Q: The target is a JAB domain-containing protein from a Gemmataceae bacterium.

Target sequence: MSLLDDQIIRSSLLQAWAESKPGTFEAHEEGGFILRDTDGALRVERWPRGGQNEIFVPLHPGGKRGDATIVATFHTHPNVGPDFQQEPSLTDIRAVRDDAELSHAEFEGEYVISHEQVYRIETDGRVRTIGETKTVLKID

Starting binder: VSEERKLAILAGFSDEELDELEEWFEKNPPMRVYPPDAPANGSLMTRKEFKRLVARIRREREEARQ

A: All structures and binding effects here come from prediction, not laboratory measurement.

Q: True or false: p.Pro35Arg is predicted to weaken the binder.

A: True, predicted binding weakens, so the starting sequence remains the parent. The binder's Pro35, in its first strand, only grazes target Asn53, Glu54 and Thr91. With arginine, the complex has no reliable placement; a long, charged side chain may fit poorly here.

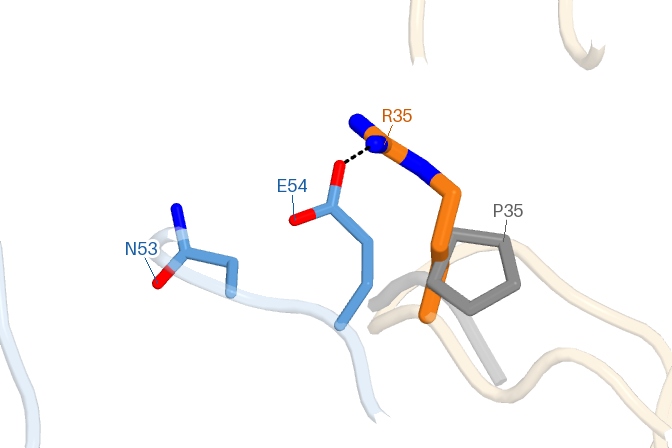
The p.Pro35Arg replacement near target Asn53 and Glu54, with the old side chain gray, the new one orange and target residues blue. Throughout, dashed lines are the polar contacts of just the one model drawn; the discussion ignores those that don't recur across predictions.

Q: What's the likely effect of p.Arg32His?

A: Likely a large loss in binding, so it is dropped. Binder Arg32 pairs its backbone with target Val57, rests against Leu59 and forms salt bridges with Asp99 and Glu101. The variant cannot be placed confidently, perhaps because histidine lacks arginine's reach and dependable positive charge.

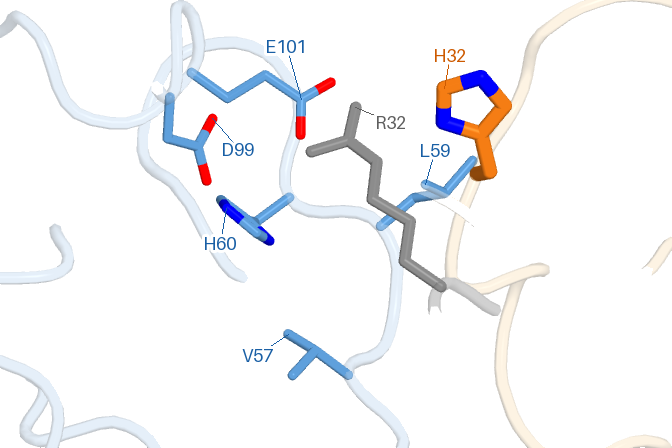
The p.Arg32His variant overlaid on the parent's pose, near target Val57, Leu59, Asp99 and Glu101.

Q: Quick sanity check on p.Met31Leu: gain, loss, or wash?

A: A large predicted loss, and the parent sequence stands. Met31, on the same strand, nestles among target Pro48, Phe56, Val57 and Pro58. Leucine leaves the binding mode uncertain. Both are hydrophobic, so the site probably prefers methionine's flexible, unbranched shape.

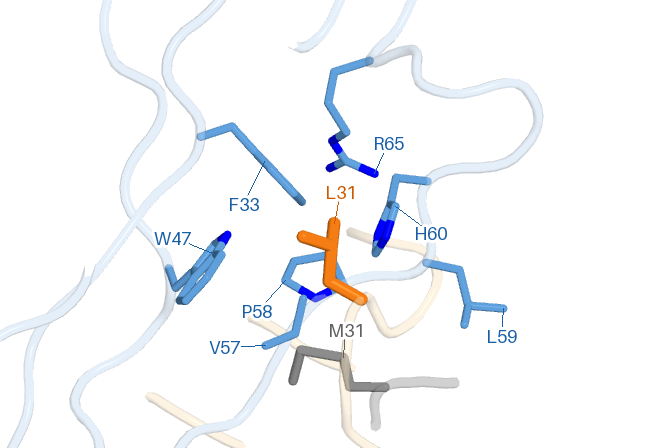
The p.Met31Leu variant overlaid on the parent's pose, near target Trp47, Val57, Pro58 and Leu59.

Q: Is p.Phe13Tyr + p.Pro35Val predicted to bind worse than the parent sequence?

A: No, it is predicted to bind better and becomes the parent. The binder's loop residue Phe13 lies against target Arg49, Gly50, Gly51 and Phe56. Tyrosine keeps the Arg49 and Phe56 packing and adds a hydrogen bond to Arg49's backbone. Val35 makes only glancing contact, like the proline, while binder Pro36 loses its backbone bond to target Thr91. The new hydrogen bond may help, but neither replacement is isolated.

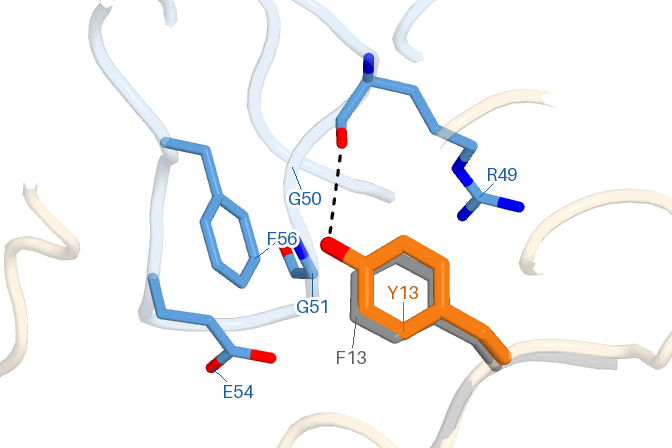
The p.Phe13Tyr replacement near target Arg49, Gly50, Gly51, Glu54 and Phe56.

Q: Give me a call on p.Ala40Ser: keep, cut, or indifferent?

A: Indifferent; predicted binding is flat, and alanine stays. In a binder loop, Ala40 touches target Arg94. Serine retains that contact and hydrogen-bonds to target Asp98, but the bond may merely replace one to water.

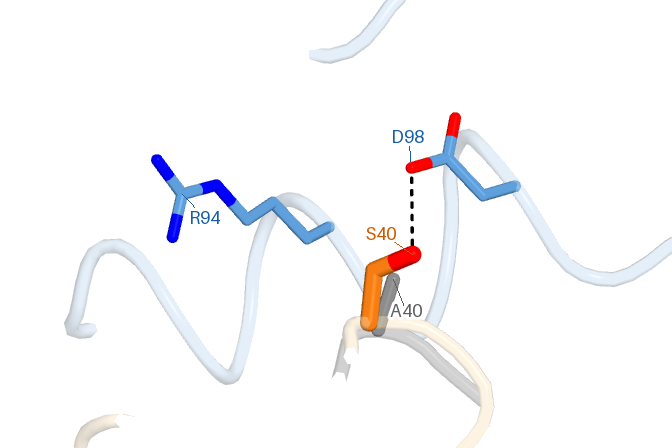
The p.Ala40Ser replacement beside target Arg94 and Asp98.

Q: True or false: p.Tyr13Leu + p.Trp24Tyr + p.Pro30Gly + p.Pro36Ile is predicted to bind less tightly than the parent sequence.

A: True, much less tightly in the prediction, so all are discarded. In the parent, Tyr13 bonds to target Arg49, and Trp24, on the second helix, covers target Arg46, Trp47, Pro48 and Pro58. The loop prolines 30 and 36 touch target Leu59 and Asn53, respectively. No dependable pose emerges. Lost aromatic surface and looser loops are both plausible causes.

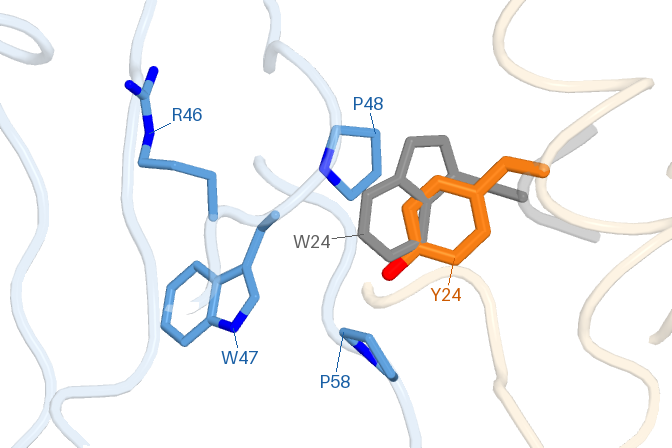
The p.Trp24Tyr replacement overlaid on the parent's pose, near target Arg46, Trp47, Pro48 and Pro58.

Q: True or false: p.Phe25Gln makes for a weaker predicted binder.

A: True, predicted binding is far weaker, so Phe25 stays. From the second helix, it presses against target Phe56. With glutamine, the model finds no convincing arrangement, suggesting that a polar amide cannot substitute for the ring in this hydrophobic cluster.

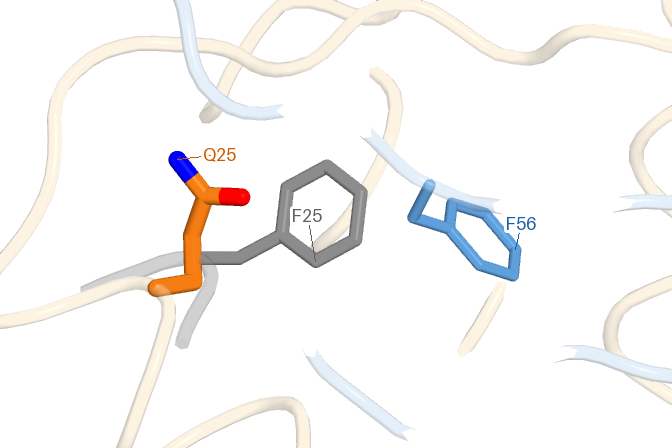
The p.Phe25Gln replacement beside target Phe56.

Q: What's the likely effect of p.Ile9Tyr?

A: Likely a large loss in binding, and it is set aside. Ile9, on the binder's first helix, contacts target Glu54 and Phe56. The tyrosine variant has no trustworthy pose, possibly because its ring is too bulky for the space.

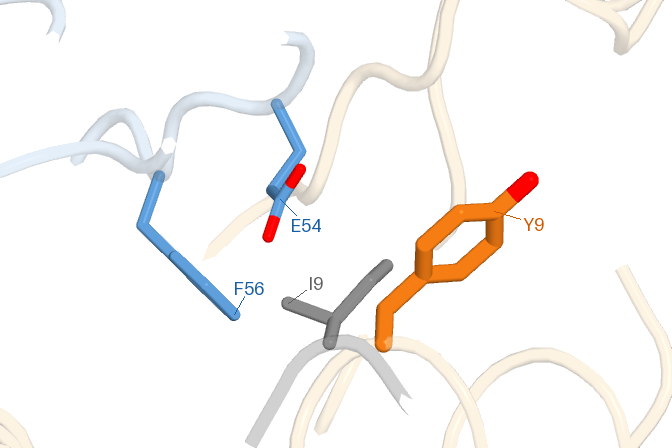
The p.Ile9Tyr replacement near target Glu54 and Phe56.

Q: Quick sanity check on p.Val33Leu: gain, loss, or wash?

A: A predicted gain, making this the parent sequence. Both side chains reach from the binder's first strand to target Phe56. With leucine, binder Leu10 also meets that ring, while Ile9 and Tyr13 lose touch with it. The longer side chain may fill the rearranged cluster better.

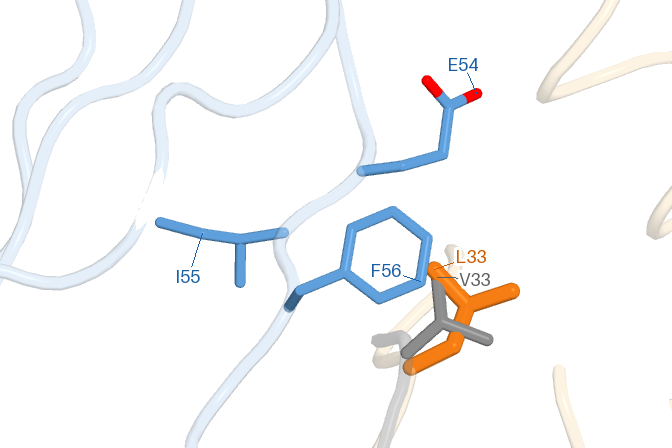
The p.Val33Leu replacement near target Glu54, Ile55 and Phe56.

Q: Is p.Val35Ala expected to bind worse than the parent sequence?

A: No, predicted binding is about equivalent, and valine is retained. Binder Val35 now leans on target Glu54, and alanine does too. Valine's extra bulk apparently adds little, though the arginine result suggests limits to this tolerance.

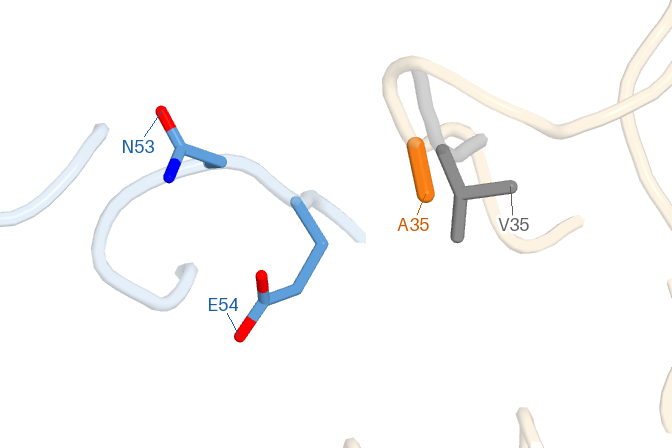
The p.Val35Ala replacement near target Asn53 and Glu54.

Q: Give me a call on p.Ala38Asp: keep, cut, or indifferent?

A: Keep; predicted binding improves, and this becomes the parent. The binder's Ala38 has no lasting target contact. Asp38 bonds through its backbone to target Arg94, and binder Asn41 gains hydrogen bonds to the backbones of Arg94 and Ala95. No salt bridge appears, so aspartate may work by shaping this loop against the target helix.

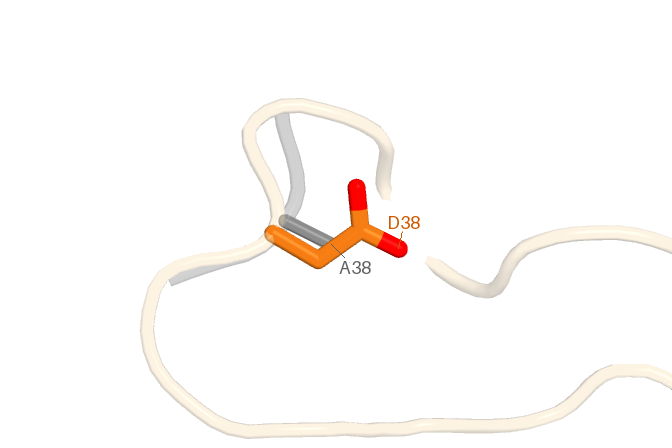
The p.Ala38Asp replacement, with no target residue near enough to be drawn.

Q: True or false: p.Pro36His + p.Pro39Gly is expected to bind less tightly than the parent sequence.

A: True, predicted binding drops, so the pair is not adopted. Binder Pro36 simply touches target Asn53, whereas His36 pairs with its backbone and hydrogen-bonds to target Glu29 and Ser89. Gly39 preserves proline's backbone bond to target Arg94. However, binder Asp38 and Asn41 lose their bonds to Arg94, and Tyr13 switches its bond from target Arg49 to Glu54. Removing both prolines may loosen the loop too much.

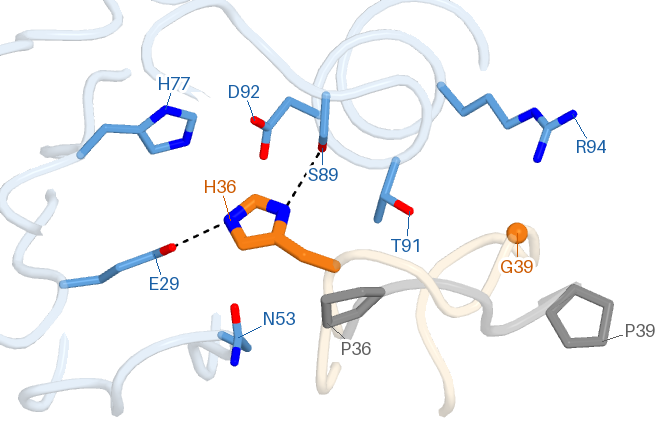
The p.Pro36His + p.Pro39Gly replacements near target Glu29, Asn53, Ser89 and Arg94.

Q: True or false: p.Glu17Lys + p.Pro29Gly + p.Pro36His + p.Asn41Gly weakens predicted binding.

A: False, predicted binding strengthens, and all four enter the parent sequence. His36 goes beyond proline's Asn53 contact, hydrogen-bonding to target Glu29, Ser89 and Asp92, and through its backbone to Asn53 and Thr91. On the second helix, Lys17 gives up glutamate's salt bridge with target Arg49, putting like charges close together, but bonds to target Gly50's backbone. Binder Glu20 takes over the bridge, and Tyr13 again switches to Glu54.

Binder position 29 has no steady target contact either way, and Gly41 forfeits asparagine's bonds to target Arg94 and Ala95. The histidine network may help, with Pro39 now intact, but His36 appears in both a loss and a gain and cannot be credited alone.

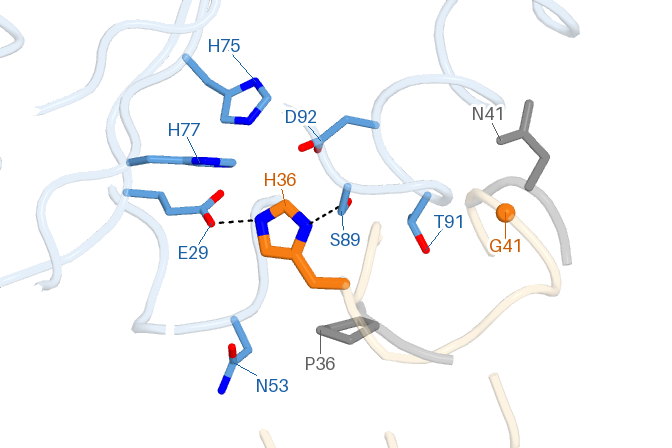
The p.Pro36His + p.Asn41Gly replacements near target Glu29, Asn53, Ser89, Thr91 and Asp92.

Q: What's the likely effect of p.Lys17Glu + p.Leu33Ala?

A: Likely a large loss in binding, so the parent is unchanged. Glu17 regains the salt bridge with target Arg49, but the Gly50 bond goes, as do binder Glu20's bridge and Tyr13's bond to target Glu54. Ala33 still touches target Phe56 but no longer Glu54. Underfilling position 33 would fit leucine's earlier advantage over valine, although either replacement could contribute.

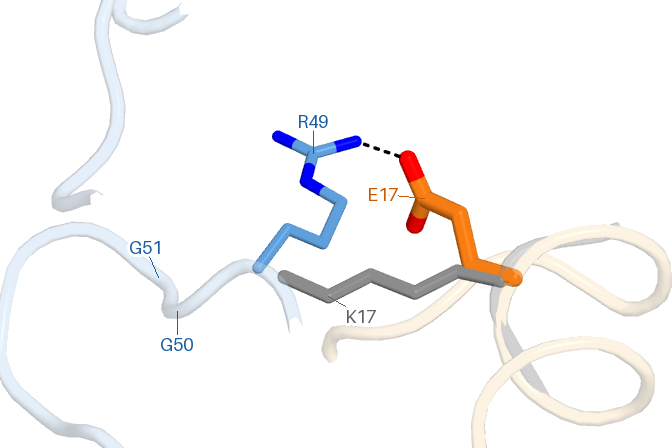
The p.Lys17Glu replacement near target Arg49, Gly50 and Gly51.

Q: Quick sanity check on p.Ile9Leu + p.Leu10His + p.Pro30Phe + p.Pro39Val: gain, loss, or wash?

A: A large predicted loss; none is carried forward. In the parent, Ile9 meets target Glu54, Leu10 brushes Phe56, Pro30 rests on Leu59, and Pro39's backbone bonds to Arg94. The variant's position on the target is unresolved. Disturbed helix packing or the missing prolines could be responsible.

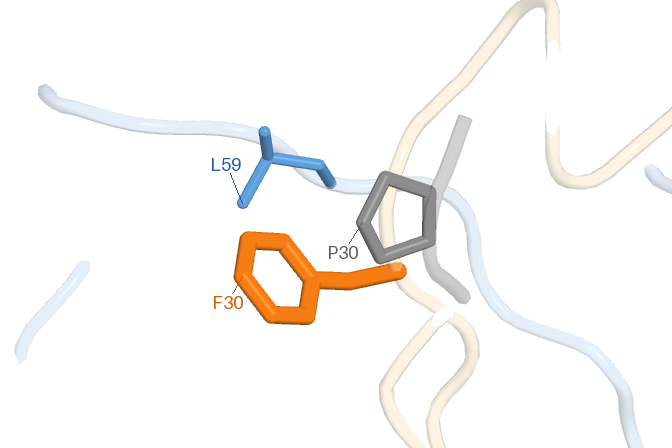
The p.Pro30Phe replacement beside target Leu59.

Q: Is p.Val54Ala predicted to bind worse than the parent sequence?

A: No, the prediction is about the same, and valine remains. Binder position 54, in the third helix, makes no persistent target contact with either side chain, which probably explains the tolerance.

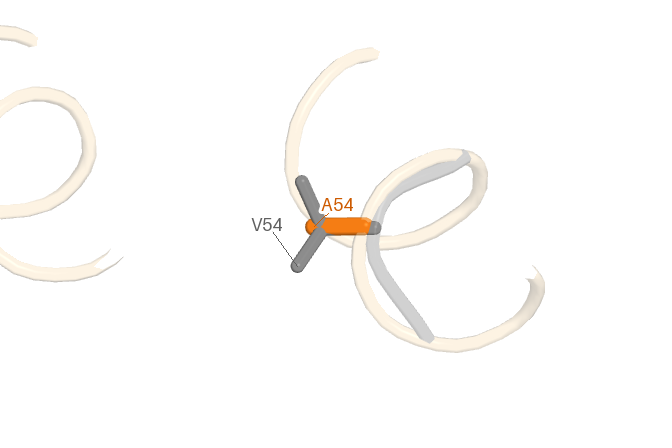
The p.Val54Ala replacement, with no target residue close enough to show.

Q: Which design comes out best overall?

A: The one carrying p.Phe13Tyr + p.Glu17Lys + p.Pro29Gly + p.Val33Leu + p.Pro35Val + p.Pro36His + p.Ala38Asp + p.Asn41Gly. It is predicted to bind far better than the start, with a confidently modelled interface.

Final binder: VSEERKLAILAGYSDEKLDELEEWFEKNGPMRLYVHDDPAGGSLMTRKEFKRLVARIRREREEARQ

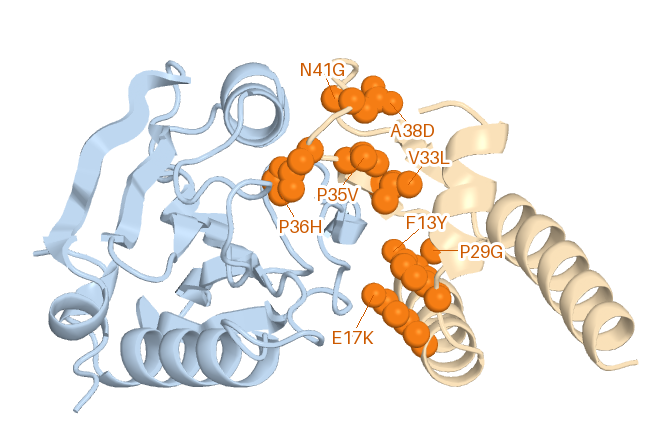
The final complex, with the target pale blue, the binder pale orange and side chains that differ from the start as orange spheres.

Q: What does this target want from a binder?

A: The predictions favor a strand whose backbone pairs with target Val57 and Ile55, through binder Arg32 and Tyr34. Around target Phe56, they favor well-fitted hydrophobic side chains: flexible Met31, aromatic Phe25 and Leu33, supported by Leu21 and Met45. Nearby, Ile9 meets target Glu54 and Trp24 covers target residues 46 to 48.

At the edges, the best design uses polar contacts: Tyr13 with target Glu54, Lys17 with Gly50, Glu20 with Arg49, and His36 with Glu29, Ser89 and Asp92, though none is shown to help on its own. Asp38 is favored over alanine, with the backbones of binder residues 38 and 39 meeting the target helix at Thr91 and Arg94. Position 35 accepts valine or alanine.

The predictions argue against tyrosine at binder position 9, glutamine at 25, leucine at 31, histidine at 32 and arginine at 35. Shrinking Leu33 or replacing Trp24, Pro30 or Pro39 also looks risky, although that evidence comes only from combined replacements.